# Side-chain substitutions in a minibinder against Kocuria single-stranded DNA-binding protein

The target was single-stranded DNA-binding protein from Kocuria.

Target sequence: MARNEVTLEGFVRKIDLRYTPSGTAVLNLKVPIDRRAKNKDTGEWETTNTTWWQLTTWQEDAEFQAEHLQEGSLIQFTGMPELEQQEGRDGKTYFNAVMKWPKIALVLRAPREKPQGGQRGQQSSQGGRSAWSQPAPQGGARGGYDWGADSEDEPPF

Starting binder sequence: SYGYSPEEAERMAQSYIEKARSLIENGEDLEAAMDNLLEALIRISYLEYRGADSEAESEFKAFLGRLSPDDFQAFKDYKYYYQGEFLSQ

Folding the sequences together gives this model.
Amino acid sequence: MARNEVTLEGFVRKIDLRYTPSGTAVLNLKVPIDRRAKNKDTGEWETTNTTWWQLTTWQEDAEFQAEHLQEGSLIQFTGMPELEQQEGRDGKTYFNAVMKWPKIALVLRAPREKPQGGQRGQQSSQGGRSAWSQPAPQGGARGGYDWGADSEDEPPF
Amino acid sequence: SYGYSPEEAERMAQSYIEKARSLIENGEDLEAAMDNLLEALIRISYLEYRGADSEAESEFKAFLGRLSPDDFQAFKDYKYYYQGEFLSQ
Repeated sequence: MARNEVTLEGFVRKIDLRYTPSGTAVLNLKVPIDRRAKNKDTGEWETTNTTWWQLTTWQEDAEFQAEHLQEGSLIQFTGMPELEQQEGRDGKTYFNAVMKWPKIALVLRAPREKPQGGQRGQQSSQGGRSAWSQPAPQGGARGGYDWGADSEDEPPF
Repeated sequence: SYGYSPEEAERMAQSYIEKARSLIENGEDLEAAMDNLLEALIRISYLEYRGADSEAESEFKAFLGRLSPDDFQAFKDYKYYYQGEFLSQ
């Protein structure tokens, strides 16, 4: 049977593990994927679009991934892309990029210089993706508390 | 690819659909009915991931089509709560 899968690579920005009343684990990850292009006027590369992917995994895989991933993890994820239509409470229609049951590979990289985030100094600045601030707690299963806030705060570093 | 075969997932999905139907027909615990529908959907999504055709998927879609508009909306709200509502960019 033909499978139409894609592989994408990105940083995990949100991790949300929940349990249904029946005890089924559900892990949701948010991973932004940037499209970059060279600005013809300045010669510099810039982000022209960002697609936010929601990855959903269930059951034992969800728990295992939650134990081994954190905000800032760099992953490759492979699976069937879907576009899910959802109406917001404001009446507007949104289209979400979704992948269910992704195969996830952790991309191991040497750590950056980051006693303080790497924006100082010479060539240690390599784009901002270090996360230092306090990610919401992660790991562990947790009741239905949610995240209230969500500015899409890419950790800039 | 966790813990069960496609045949097992199919049987579980059918069982969950049956339980949801019974709860709704008896006018019983709507939240439990929605939970059973969610568990069915999870197994159906696993079958899709495995590339398997599913009788449970057809039954599930037919059952959802027979729900009242209010019950269908309740299921969508229930599903989005557990899968995370993802309306941002």

All structures and binding effects described here came from computation rather than experiment.

## 1. Positions 14, 79, 83 and 85

The first candidate changed the binder's Gln14 to Arg, Lys79 to Val, Gln83 to Met and Glu85 to Pro. Predicted affinity increased, and it became the running best.

In helix 4, Gln83 had made backbone hydrogen bonds to the target's Asn28 and Gln54, whereas Met83, in a shifted pose, packed against the target's Trp58. Glu85, in the following loop, had only grazed the target, but Pro85 rested on its Val98. Arg14 and Val79 made no lasting contact. The shift also relieved a close approach between like charges, binder Glu48 and target Glu82. Better nonpolar packing plausibly helped, although no substitution could be credited alone.

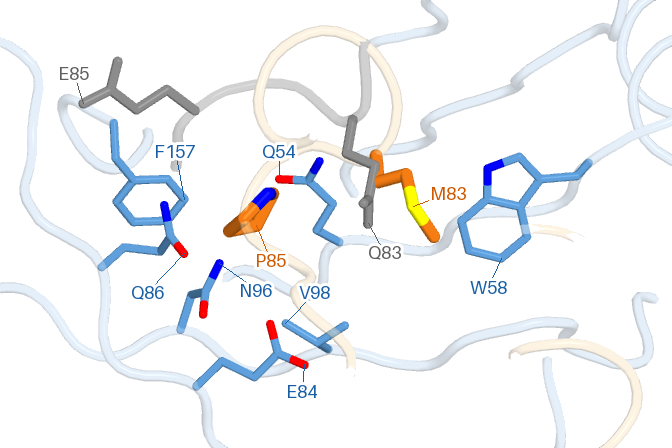
Glu85 to Pro and Gln83 to Met near target Trp58 and Val98, with the old binder laid onto the new pose (old side chains gray, new ones orange, target residues blue). Only one of the repeated predictions is pictured each time, with dashes for its possible hydrogen bonds; a bond that most other predictions lack is treated as absent in the text.

## 2. Positions 15 and 86

Changing Ser15 to Glu and Phe86 to Tyr gave a predicted loss, and the running best stood.

Position 15, in helix 1, stayed clear of the target. In the terminal loop, Tyr86 kept the phenylalanine's packing on target Lys100 and also reached target Trp58, but binder Ile42 lost contact with target Gln59. The added aromatic packing did not translate into a gain, and neither substitution could be singled out.

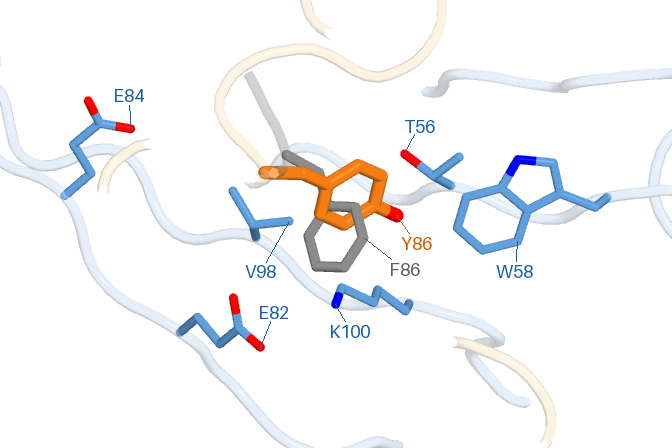
Phe86 to Tyr, with target Trp58 and Lys100.

## 3. Position 58

With the binder's Ser58 changed to Arg, the candidate was expected to be a weaker binder and was set aside. Neither side chain at this helix 3 position touched the target consistently, so the contacts offered no explanation.

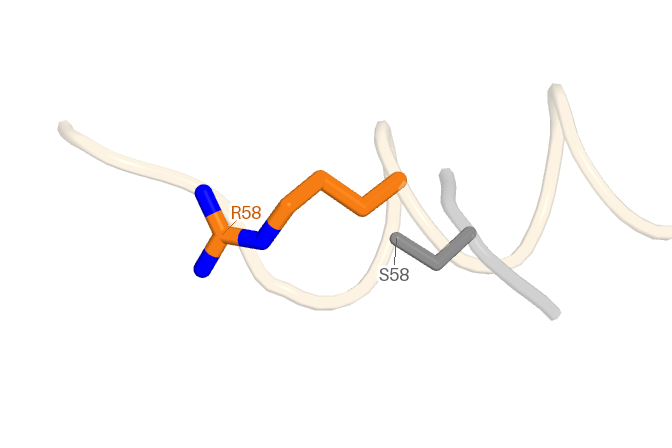
Ser58 to Arg, with no target residue close enough to be drawn.

## 4. Position 52

The substitution of Ala52 to Val decreased predicted affinity and was not kept. This binder loop position had no stable contact in either form. Binder Ile42 lost its packing on target Gln59, but how the branched valine might cause that was unclear.

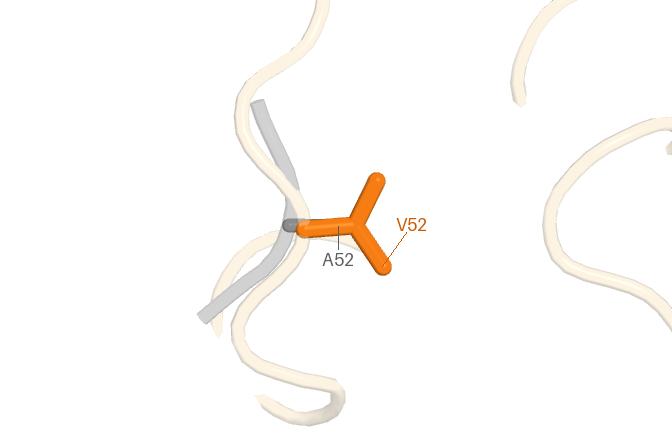
Ala52 to Val, with no target residue near enough to be shown.

## 5. Position 46

Changing Tyr46 to Glu, in the binder's helix 2, produced a large predicted loss, and the candidate was discarded.

The tyrosine had packed on target Trp101. Glutamate still touched that residue and added a hydrogen bond to target Gln59, but the pose moved and binder Ile42 came away from Gln59. A charged carboxylate was probably a poor replacement for an aromatic ring against the broad face of tryptophan, even with the new bond.

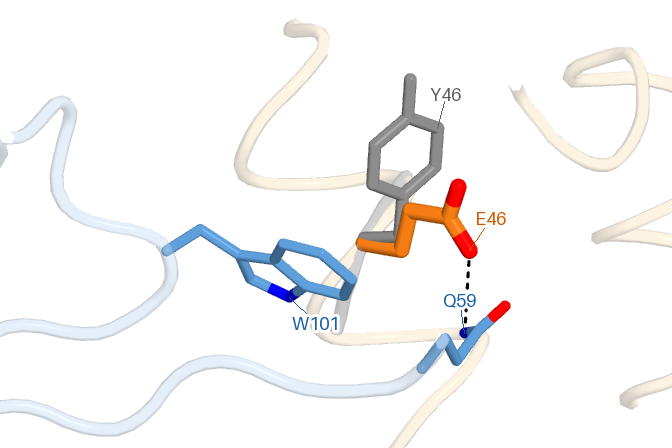
Tyr46 to Glu, with target Gln59 and Trp101.

## 6. Positions 38, 39, 82 and 85

This candidate combined Leu38 to Phe, Glu39 to Gln, Tyr82 to Ser and Pro85 to Asp. Predicted affinity decreased, leaving the running best unchanged.

Binder Tyr82 had lain across the target's Tyr19, Thr20, Pro21 and Val26, a surface that the small serine could only skim. Gln39 retained the glutamate's hydrogen bond to target Thr24 but not that to Thr20, and Asp85 gave up the proline's contact with target Val98. In the shifted pose, Phe38 extended the leucine's packing from target Thr20 to Trp58, which apparently did not offset the losses.

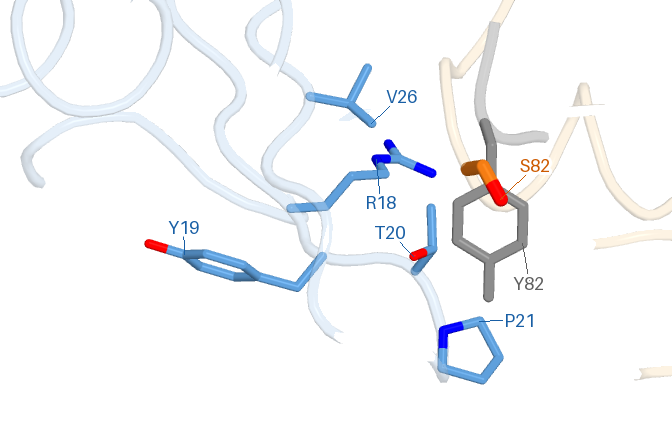
Tyr82 to Ser, with target Tyr19, Thr20, Pro21 and Val26.

## 7. Positions 1, 39, 43 and 87

Ser1 to Met, Glu39 to Phe, Arg43 to Leu and Leu87 to Ala were introduced together. The candidate was expected to be a much weaker binder and was dropped.

No reliable complex could be modelled, so the new contacts were unknown. Of the binder residues replaced, only Glu39 had been firmly engaged, hydrogen bonding to target Thr20 and Thr24. Phenylalanine cannot accept such bonds from the threonine hydroxyls, making it a likely but unproven cause.

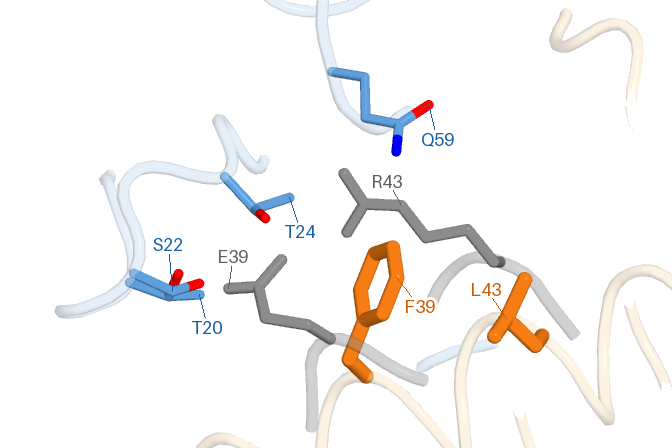
Glu39 to Phe and Arg43 to Leu, with target Thr20, Ser22, Thr24 and Gln59.

## 8. Positions 12 and 48

Changing Met12 to Lys and Glu48 to Lys brought a large predicted gain, and both were carried into the new running best.

Position 12, in helix 1, remained away from the interface. In helix 2, Glu48 had brushed target Lys100, and Lys48 only brushed target Arg3 and Met80. The clearer change involved neighbouring binder Tyr49, which now packed on target Met80 and Glu82 and hydrogen bonded to the latter. Removing a negative charge may have eased the approach to that acidic residue, although the two substitutions were never separated.

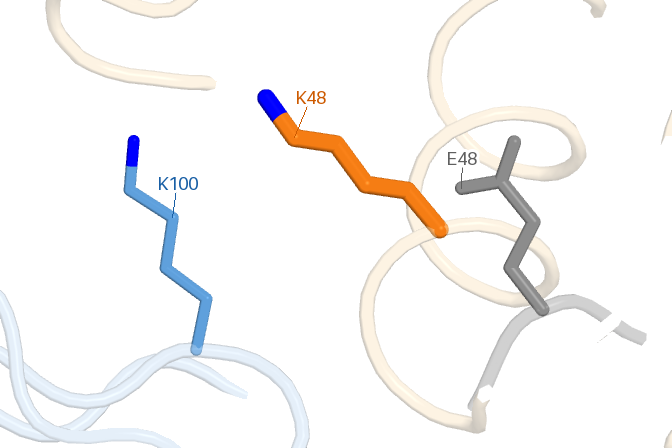
Glu48 to Lys, with target Lys100.

## 9. Position 83

Predicted affinity increased when binder Met83 was changed to Tyr, and this candidate took over as the running best.

Methionine had packed on target Trp58 and made a backbone hydrogen bond to target Lys100. Tyrosine lost that bond but packed on both residues. Its flat ring probably suited the indole of tryptophan and the aliphatic stem of lysine, enough to outweigh lost contacts between binder Tyr4 and target Asp61, and between binder Ile42 and target Thr24.

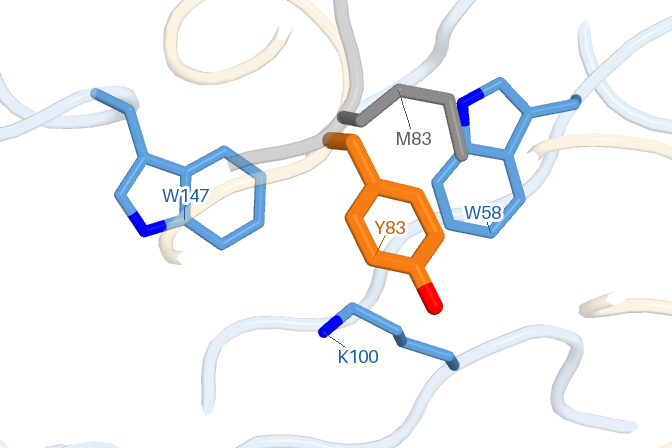
Met83 to Tyr, with target Trp58, Lys100 and Trp147.

## 10. Positions 83 and 85

The pairing of Tyr83 to Glu with Pro85 to Asn sharply decreased predicted affinity and was rejected.

Glu83 still touched target Trp58 and made a backbone hydrogen bond to target Gln54, but left Lys100 despite its opposite charge. Asn85 lost the packing that proline had by then made on target Glu84 and Trp147. The pose shifted, and binder Tyr81 and Tyr82 also lost contacts. The result suggested that this segment depended on ring packing that polar side chains could not supply.

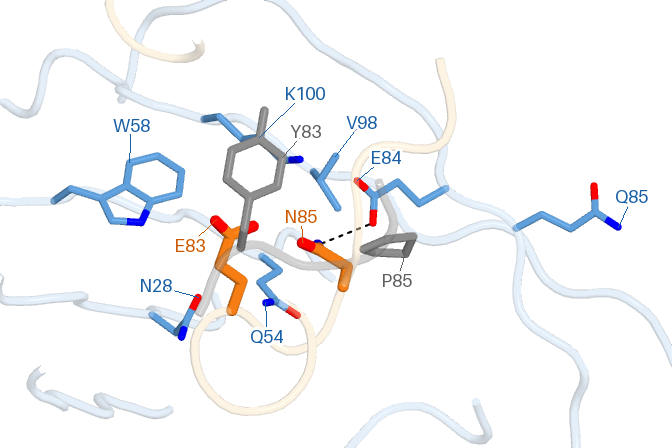
Tyr83 to Glu and Pro85 to Asn, with target Gln54, Trp58, Glu84 and Lys100.

## 11. Positions 43, 49, 81 and 84

A candidate carrying Arg43 to Leu, Tyr49 to His, Tyr81 to Ser and Gly84 to Phe showed a large predicted loss and was not retained.

The shorter His49 stayed on target Trp101 and made a backbone hydrogen bond to target Arg3, but lost the tyrosine's contacts with target Met80, Glu82 and Lys100. Ser81 preserved the backbone hydrogen bond to target Arg18 without the ring's packing. Leu43 made no lasting contact, while Phe84, in an altered pose, packed on target Gln54, Glu84 and Val98. Losing the tyrosines may have cost more than the phenylalanine returned.

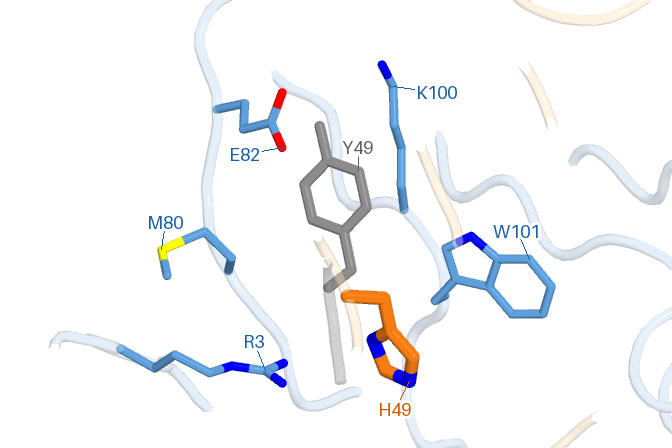
Tyr49 to His, with target Arg3, Met80, Glu82, Lys100 and Trp101.

## 12. Position 42

On its own, Ile42 to Glu was expected to make a far weaker binder, and the running best was kept.

This helix 2 isoleucine had packed against target Trp58 and Gln59, and with glutamate the predicted complex was too uncertain to interpret. Placing a carboxylate against tryptophan probably imposed a desolvation cost that the hydrophobic side chain had avoided.

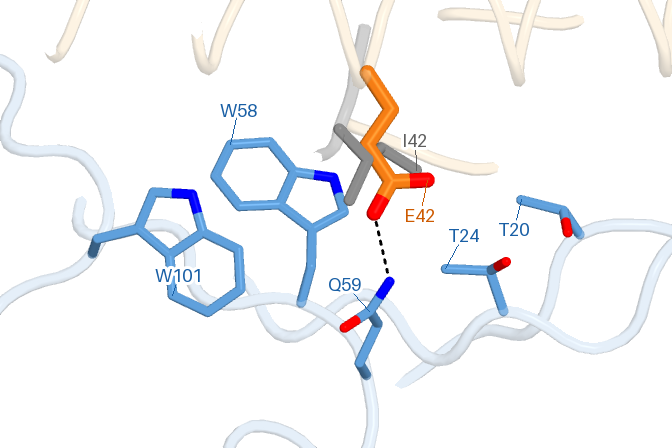
Ile42 to Glu, with target Trp58, Gln59 and Trp101.

## 13. Positions 4, 42, 53 and 85

Ile42 to Glu was next combined with Tyr4 to Ile, Asp53 to Tyr and Pro85 to Phe. Predicted affinity decreased greatly, and none was carried forward.

Here Glu42 did pack on target Trp58 and Gln59, hydrogen bonding to the latter, but the pose shifted and binder Glu39 lost its bonds to target Thr20 and Thr24. Ile4 lacked the tyrosine's contacts with target Gln59 and Glu60, and position 53 remained marginal. Phe85 spread over target Thr56, Trp58, Val98 and Lys100 without rescuing the candidate. The result was consistent with glutamate being poorly tolerated at position 42.

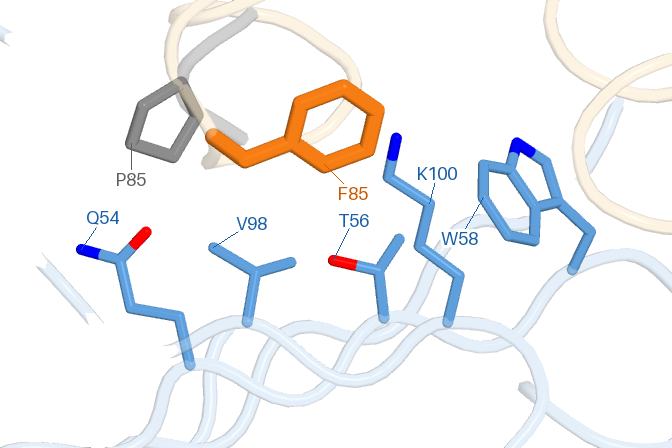
Pro85 to Phe near target Thr56, Trp58, Val98 and Lys100, with the old binder laid onto the new pose.

## 14. Positions 4 and 83

Changing Tyr4 to Lys and Tyr83 to Trp led to a large predicted loss, so the running best remained.

In the binder's opening loop, Lys4 formed a salt bridge with target Asp61, replacing packing on target Gln59 and Glu60 and a hydrogen bond to Glu60. Trp83 kept the same partners as tyrosine, but the pose moved and binder Arg50 lost its hydrogen bond to the backbone of target Trp101. Either the missing ring at position 4 or the extra bulk at 83 could have been responsible.

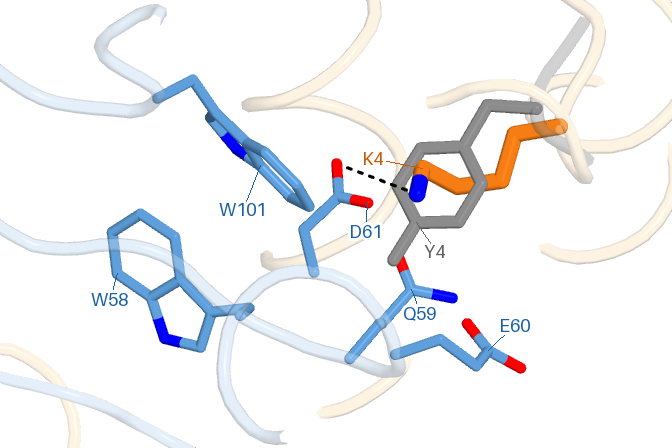
Tyr4 to Lys, with target Gln59, Glu60 and Asp61.

## 15. Position 45

The substitution of Ser45 to Tyr, in helix 2, decreased predicted affinity and was not adopted.

Serine had hydrogen bonded to target Trp101. Tyrosine instead packed on target Trp58 and Lys100, the surface used by binder Tyr83. The pose shifted, and binder Arg50, Tyr81 and Tyr82 each lost packing, suggesting that the site favoured a small polar residue over more bulk.

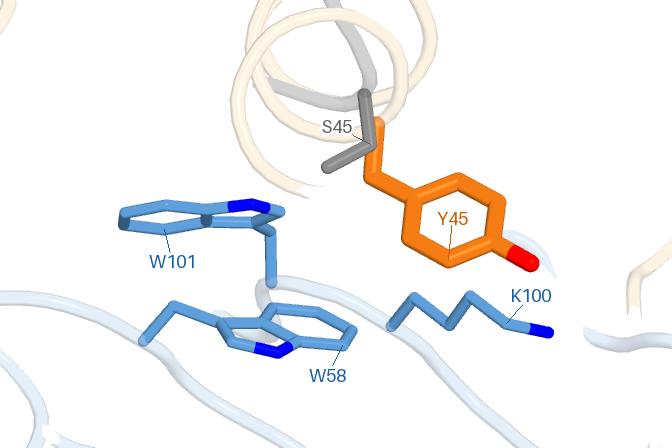
Ser45 to Tyr, with target Trp58, Lys100 and Trp101.

## What the target favoured

Candidate 9 was the best overall and was expected to be a much stronger binder than the starting design, with a confidently modelled interface. It carried Met12 to Lys, Gln14 to Arg, Glu48 to Lys, Lys79 to Val, Gln83 to Tyr and Glu85 to Pro.

Final binder sequence: SYGYSPEEAERKARSYIEKARSLIENGEDLEAAMDNLLEALIRISYLKYRGADSEAESEFKAFLGRLSPDDFQAFKDYVYYYYGPFLSQ

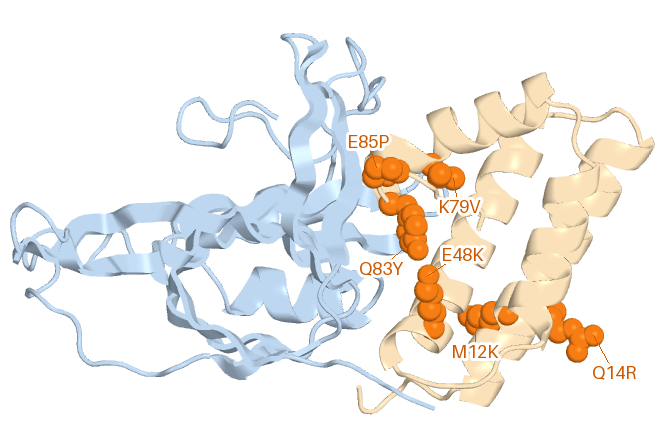
The final complex, with the target in pale blue, the binder in pale orange and side chains differing from the start as orange spheres.

The predictions favoured a binder that covered the target's Trp58 and Trp101 with helices 2 and 4. Single substitutions gave the clearest support: hydrophobic Ile42 and aromatic Tyr83 against Trp58, and aromatic Tyr46 and small, hydrogen-bonding Ser45 against Trp101.

Evidence from combined substitutions was less direct. It favoured binder Glu39 as an acceptor for target Thr20 and Thr24, Tyr49 beside target Met80 and Glu82, Tyr81 and Tyr82 along target Arg18 to Pro21, and Tyr4 against target Gln59 and Glu60. It also supported proline at binder position 85 and lysine rather than glutamate at 48.

The predictions argued against acidic side chains facing these tryptophans, bulk at binder position 45, and replacing interface tyrosines with smaller residues. A new hydrogen bond, salt bridge or aromatic contact was no assurance of a predicted gain when established contacts were lost with it.